# Minibinder variants against ribosomal protein uL22

The target is bacterial uL22, a protein of the large ribosomal subunit.

Target sequence: MEAKAVAKNIRISPRKARLVVDMIRGKGLEEARAILKFTPHRGSAPIAKVLNSAAANAINNLDLLEDSLFVKAAYVDEGMVFKRVLPRARGRADIIRKKTSHITIIVGEKNGK

The site considered here is mostly helical. It includes the target's nonpolar Leu19, Val20, Met23, Ile35 and Phe38, its basic Arg15, Lys16 and Arg18, and loop segments around Arg25 and Pro40.

Starting binder, 72 residues: MSEEAREAAYEYMEEVAENMRPRVGEKVYRKFLEAIEEVKKVEFEEPEQALGLFLEKAMEVDDEDEEEEARQ

Folding the sequences together gives this model.
Amino acid sequence: MEAKAVAKNIRISPRKARLVVDMIRGKGLEEARAILKFTPHRGSAPIAKVLNSAAANAINNLDLLEDSLFVKAAYVDEGMVFKRVLPRARGRADIIRKKTSHITIIVGEKNGK
Amino acid sequence: MSEEAREAAYEYMEEVAENMRPRVGEKVYRKFLEAIEEVKKVEFEEPEQALGLFLEKAMEVDDEDEEEEARQ
Repeated sequence: MEAKAVAKNIRISPRKARLVVDMIRGKGLEEARAILKFTPHRGSAPIAKVLNSAAANAINNLDLLEDSLFVKAAYVDEGMVFKRVLPRARGRADIIRKKTSHITIIVGEKNGK
Repeated sequence: MSEEAREAAYEYMEEVAENMRPRVGEKVYRKFLEAIEEVKKVEFEEPEQALGLFLEKAMEVDDEDEEEEARQ
């Protein structure tokens, strides 16, 4: 009845990722794709890939109809935080923190629970 | 698009902003509301275009790791 896809350690902050998944949660598959298509921010492309993977799992593995699919659940967990050392003048070094996200999208059939 | 569909899109953007409010705090929430007002000034053929523009503007809010990264 439902299919899931997960992407881990995607280089988008959890705050930005949550904005995107909140916007597409509950939308039909075509509506969600259109929203992401019209959001050309670099962080939206990985989320679109997760959505498409979940849809492909539903179509190919569960034989569900693409027209019947909607975003049943979508959520973000915090992923690893990478620290980079950035050399600076006079022997100083800065530490940069780069946040990542784990993105989970579950698609299901319309009219299902 | 019809005025009814336009109003429905605005209501949904406001709902998303409200759901984010406890996570992001009042300062960022008010910037989301400003983004919605900016979207209202633009005409769209489809409601998904309005929602996408809102997301683009909302993700520009300046308190993310990408902004910190770019400044270094």

All structures are models, and each outcome is computed from the modeled interface rather than measured. Every trial makes a replacement in the current lead, the best design so far, and is compared with it. The first lead is the starting binder, which cannot be placed on the target with confidence.

## Trial 1: E48R

E48R, in binder helix 3, ranks lower and is dropped. The replacement reverses a charge, but neither version has a reliable position on the target, so contacts cannot explain the decline.

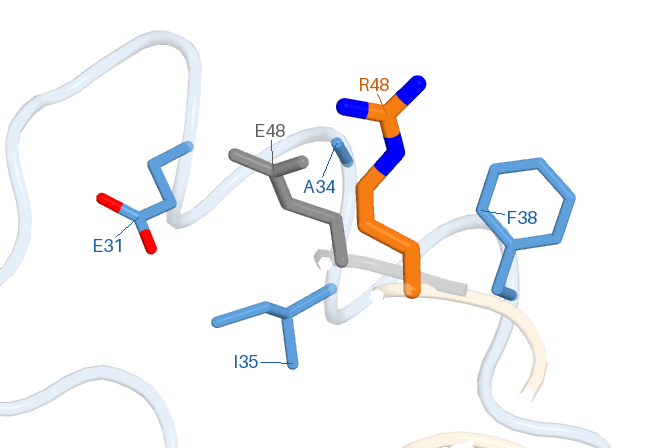
E48R, with the old side chain in gray, the new one in orange, and target Glu31, Ala34, Ile35 and Phe38 in blue. The close-ups each come from a single predicted structure, whose polar contacts are dashed; the text goes by what most predictions agree on, which may be fewer bonds.

## Trial 2: Q72E

Q72E, in the loop at the binder's C terminus, is predicted to be neutral. The binding arrangement is as uncertain with the acid as with the amide, and Gln72 stays.

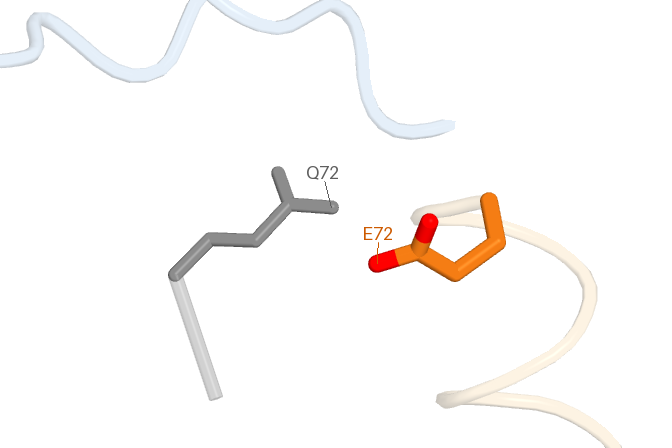
Q72E, with the old binder laid onto the new pose and no target residue near enough to draw.

## Trial 3: E66A

For E66A, late in helix 3, the predicted effect is negative. Losing an acid could weaken attraction to this basic target, but there is no trustworthy complex in which to check that idea. The binder keeps Glu66.

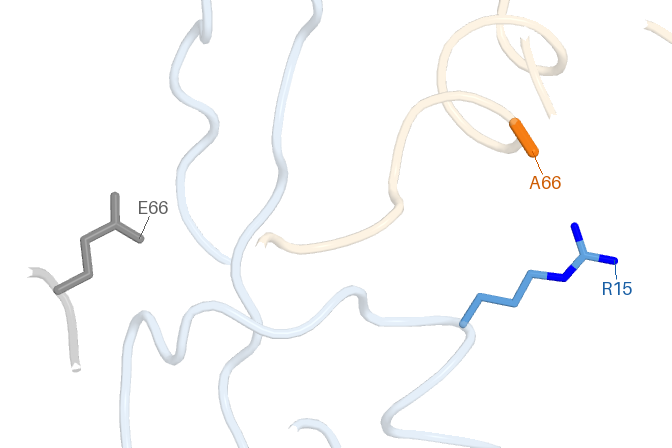
E66A beside target Arg15, with the old binder superimposed on the new pose.

## Trial 4: L51A

L51A, in helix 3, ranks far higher and becomes the current lead. With Leu51 the binder had no well-defined placement. It now has one, in which Ala51 rests against target Met23 and Ile35.

The likely reason is size. Alanine offers a nonpolar methyl group and favors a helix while taking up little space. Leucine may be too large for the gap, holding the rest of the helix away from the target.

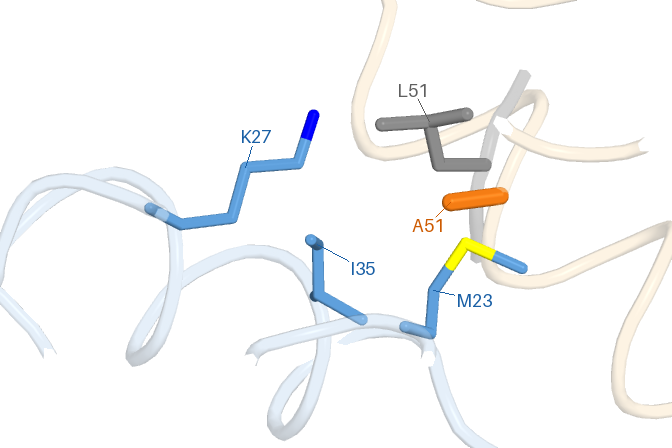
L51A among target Met23, Lys27 and Ile35.

## Trial 5: F54L

F54L, about a turn further along helix 3, is predicted to be strongly deleterious. Binder Phe54 lies against target Met23, and with leucine the model no longer settles on a reliable complex. Aromatic rings pair well with methionine, and the smaller leucine may fail to cover that surface or to support the binder's own fold. Phe54 is retained.

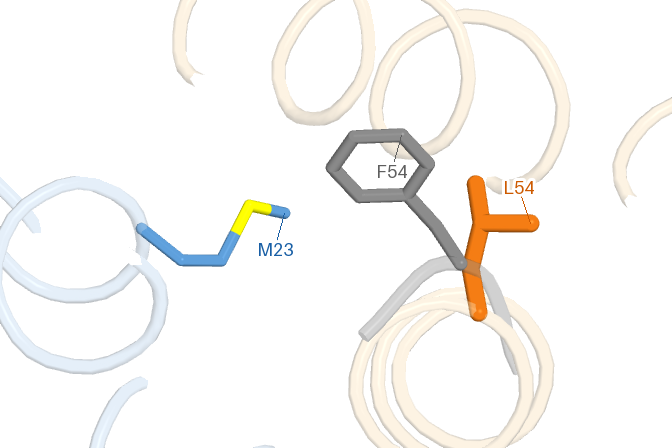
F54L next to target Met23.

## Trial 6: D65H

The predicted effect of D65H, in helix 3, is positive, and it is carried forward. Binder Asp65 forms a salt bridge with target Arg15. His65 only grazes that arginine, while binder Glu69 takes up a salt bridge with it.

This stretch of the binder is crowded with acids. Removing one may ease repulsion among them while a neighbor still pairs with the arginine, so giving up a particular salt bridge need not be costly.

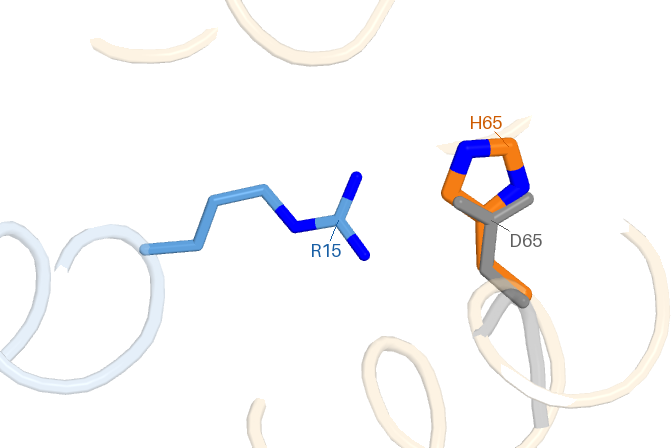
D65H next to target Arg15.

## Trial 7: Y12R

Y12R, in helix 1, is predicted to be beneficial and joins L51A/D65H in the current lead. Binder Tyr12 hydrogen-bonds to the backbone of target Asp22 and Arg25 and leans on target Met23 and Lys27. Arg12 keeps those hydrogen bonds and the Met23 contact, and also bonds to the Met23 backbone. Meanwhile, target Leu19 gains contact with binder Val16 and loses it with binder Ala58.

Arginine can donate hydrogen bonds to several carbonyls exposed at the end of a helix. That plausibly outweighs the drawback of placing its positive charge near target Lys27.

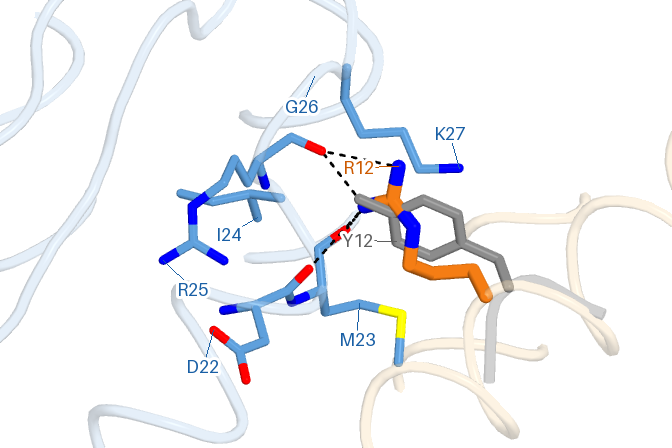
Y12R with target Asp22, Met23, Ile24, Arg25, Gly26 and Lys27.

## Trial 8: F54W

F54W, in helix 3, ranks about level with the current lead and is not adopted. Tryptophan preserves the contact with target Met23 and also reaches target Leu19. However, binder Met20 loses touch with target Arg18, as does binder Leu55 with target Val20, so gains and losses may cancel. Taken with F54L, this suggests that the position needs an aromatic ring but gains little from a larger one.

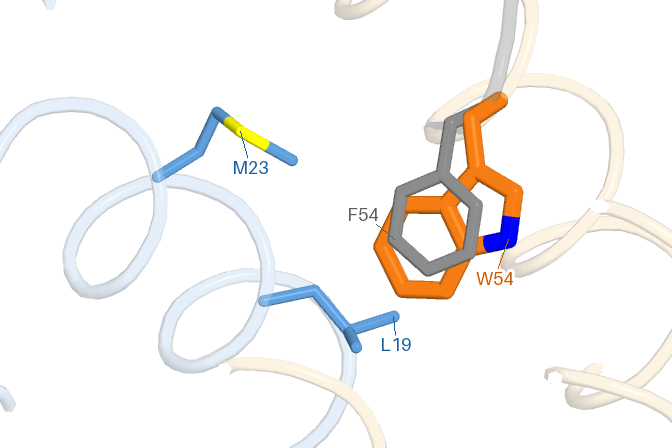
F54W with target Leu19 and Met23.

## Trial 9: E56M

E56M, in helix 3, has essentially no predicted effect. Binder Glu56 touches target Pro40, whereas methionine extends across target Thr39, Pro40 and His41, and binder Ala58 regains target Leu19. The added contacts bring no evident advantage, so Glu56 stays.

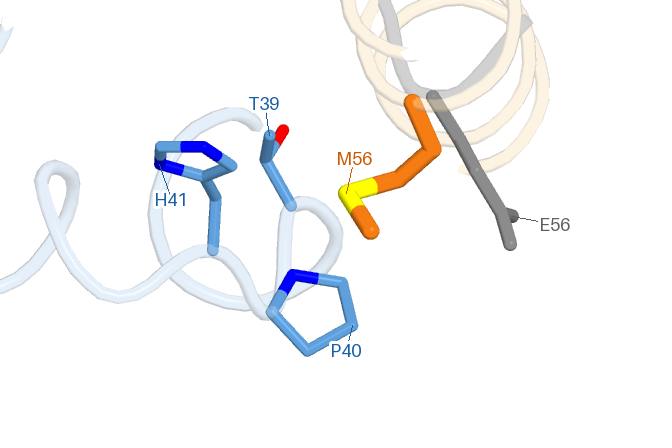
E56M alongside target Thr39, Pro40 and His41.

## Trial 10: Q49A

With Q49A, early in helix 3, the ranking hardly moves. Both side chains meet target Phe38, and in the variant binder Glu46 does too. The glutamine amide appears unnecessary for this contact, but the current lead is unchanged.

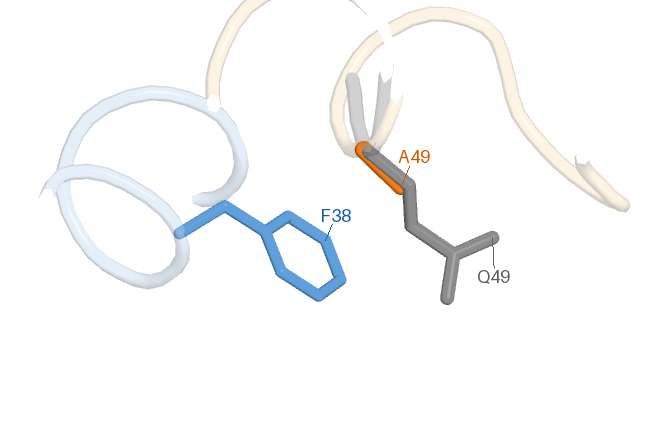
Q49A beside target Phe38.

## Trial 11: E69L

E69L, near the end of helix 3, is predicted to be neutral and is not kept. Leucine gives up the salt bridge to target Arg15 and makes no lasting contact of its own. Binder Glu66 switches its salt bridge from target Lys16 to Arg15, which suggests that neighboring acids can cover for each other. Packing also lapses between binder Met20 and target Arg18, and between binder Asp62 and target Lys16, at no apparent net cost.

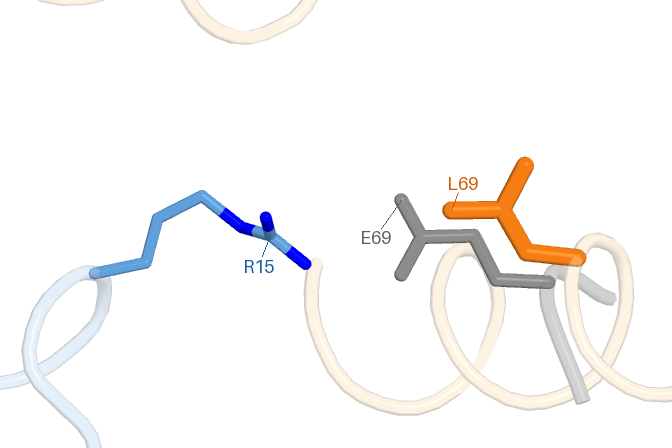
E69L with target Arg15.

## Trial 12: R23E

R23E, in helix 1, ranks about the same as the current lead. Binder Arg23 lies against target Arg18 despite their shared positive charge. Glutamate turns this into a salt bridge and also touches target Arg15. Binder Asn19 gains a hydrogen bond to target Asp22, while binder Met20 parts from target Arg18.

The charges look better matched, but an exposed ion pair may barely repay the cost of displacing water. Arg23 remains.

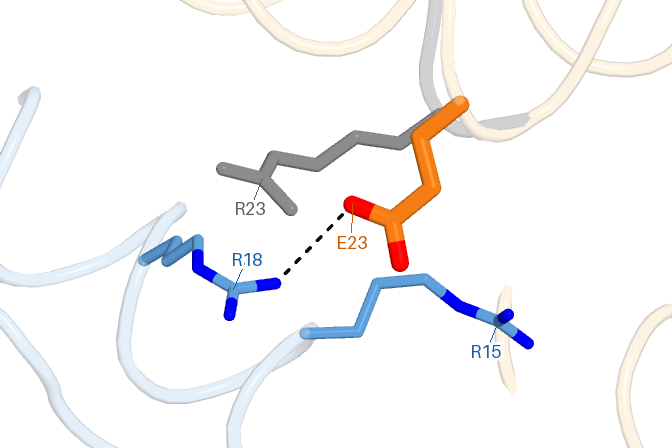
R23E near target Arg15 and Arg18.

## Trial 13: L55Y

The predicted effect of L55Y, in helix 3, is strongly negative. Binder Leu55 sits at the center of the interface, among target Leu19, Val20, Met23 and Thr39. With tyrosine, the binder's placement becomes uncertain. The longer, rigid side chain probably does not fit this hollow, and its hydroxyl may be buried without a partner. Leu55 is kept.

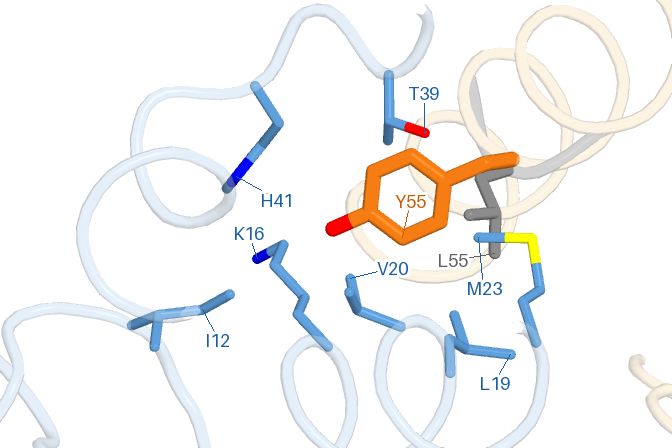
L55Y with target Ile12, Lys16, Leu19, Val20, Met23, Thr39 and His41.

## Trial 14: G52M

G52M, in helix 3, ranks lower and is set aside. Binder Gly52 makes only glancing contact with target Phe38 and Pro40. Methionine presses against Phe38, but binder Glu48 loses target Glu31 and Phe38, and Phe32 in binder helix 2 loses target Leu19.

A new hydrogen bond from binder Asn19 to target Asp22 and a contact between binder Ala58 and target Leu19 do not appear to compensate. As at position 51, bulk probably disturbs the close approach of the helix.

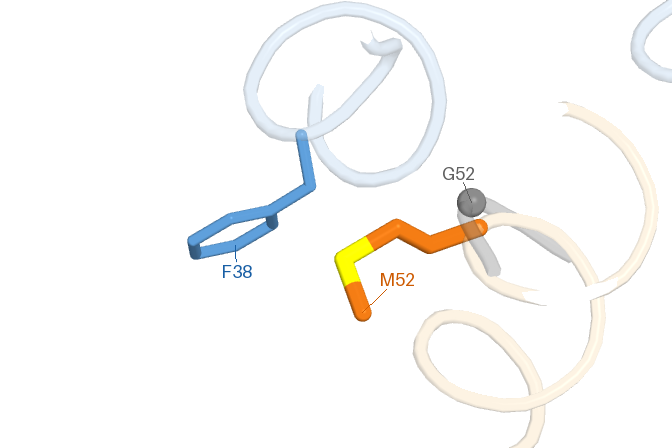
G52M beside target Phe38.

## Trial 15: R23T

R23T, in helix 1, makes no appreciable difference to the ranking, and Arg23 stays. Threonine removes the close approach of like charges at target Arg18 and just brushes target Arg15. Binder Ala58 picks up target Leu19, while binder Asp62 loses its packing against target Lys16. Basic, acidic and uncharged residues all fare alike here, so position 23 seems to contribute little.

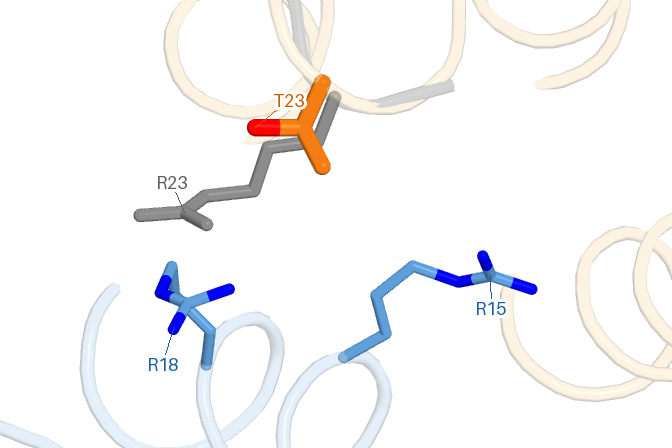
R23T near target Arg15 and Arg18.

## Trial 16: E56D

The prediction for E56D, in helix 3, is neutral. The shorter acid still reaches target Pro40, and no other contact changes. Together with E56M, this points to a position that tolerates differences in length and charge. Glu56 is retained.

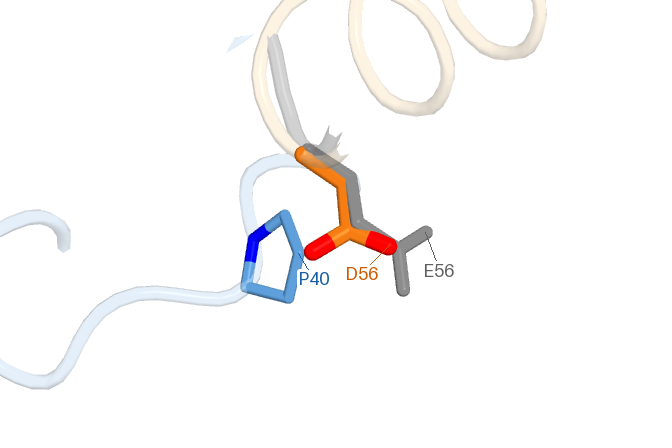
E56D next to target Pro40.

## Trial 17: H65M

H65M, in helix 3, ranks on a par with the current lead, which keeps His65. Methionine makes fuller contact with target Arg15 than histidine does. Binder Arg12 and Ala58 gain contact with target Lys27 and Leu19, respectively, and binder Met20 loses target Arg18. The tie suggests that the benefit of D65H comes from removing aspartate more than from anything particular to histidine.

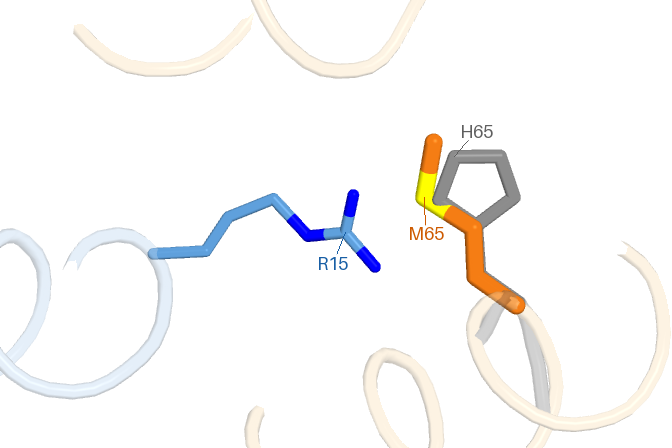
H65M beside target Arg15.

## Trial 18: Q49E

Q49E, in helix 3, is predicted to be neutral and is not carried forward. Glutamate meets target Phe38 just as glutamine and alanine do. This contact seems to depend more on where the helix lies than on the tip of the side chain.

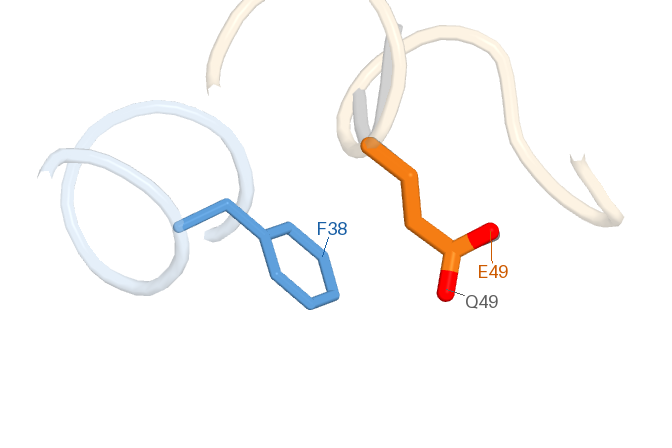
Q49E next to target Phe38.

## Trial 19: D62N

D62N, in helix 3, is predicted to be deleterious, so Asp62 stays. The aspartate forms salt bridges with target Arg15 and Lys16. Asparagine still touches both but has no charge to pair with them. Binder Glu66 also loses its salt bridge to target Lys16, and binder Met20 its contact with target Arg18. New packing appears between binder Ala58 and target Leu19, and between binder Asp63 and target Lys16.

Because aspartate and asparagine are nearly the same size, the lost charge is the most likely cause of the decline.

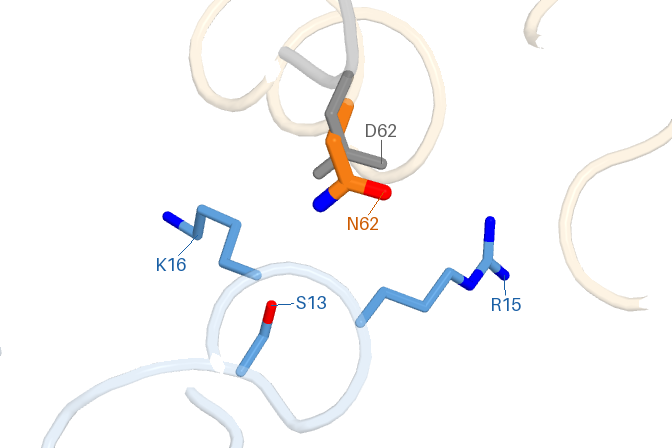
D62N with target Ser13, Arg15 and Lys16.

## The final design

The best design overall is Y12R/L51A/D65H. It ranks far higher than the start, and its interface is predicted with confidence.

Final sequence: MSEEAREAAYERMEEVAENMRPRVGEKVYRKFLEAIEEVKKVEFEEPEQAAGLFLEKAMEVDDEHEEEEARQ

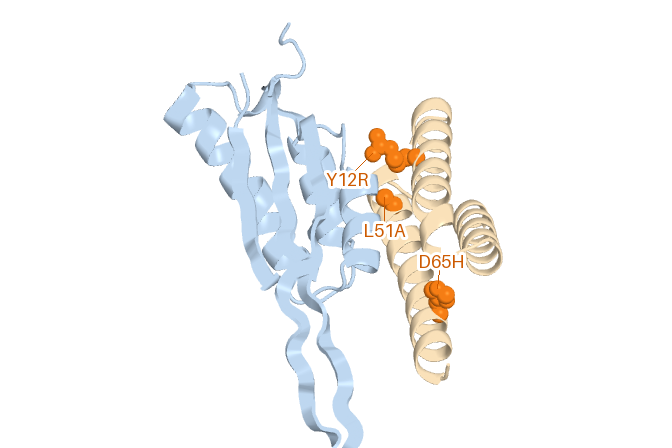
The whole final complex, with the target in pale blue, the binder in pale orange and the Y12R/L51A/D65H side chains as orange spheres.

## What uL22 wants from a binder

The predictions favor a helix fitted closely against the target's nonpolar patch of Leu19, Val20, Met23, Ile35 and Phe38. On the binder, that means small residues at 51 and 52, an aromatic ring at 54 and leucine at 55. Avoid leucine at 51 or 54 and tyrosine at 55, which carry large penalties, and methionine at 52, which carries a more moderate one.

Around this core, the models prefer arginine at binder position 12, hydrogen-bonded to the backbone of target Asp22, Met23 and Arg25. They also favor an acid at binder position 62, facing target Arg15 and Lys16. Binder Glu66 is worth keeping too, although it is tested only before the complex is well defined. More acid is not always better, since histidine ranks above aspartate at 65, and methionine does about as well as histidine.

Binder positions 23, 49, 56 and 69 tolerate the replacements tried, and extra contacts or better-matched charges there bring no clear gain. Predicted binding depends most on side chains of suitable size and shape at the center of the interface.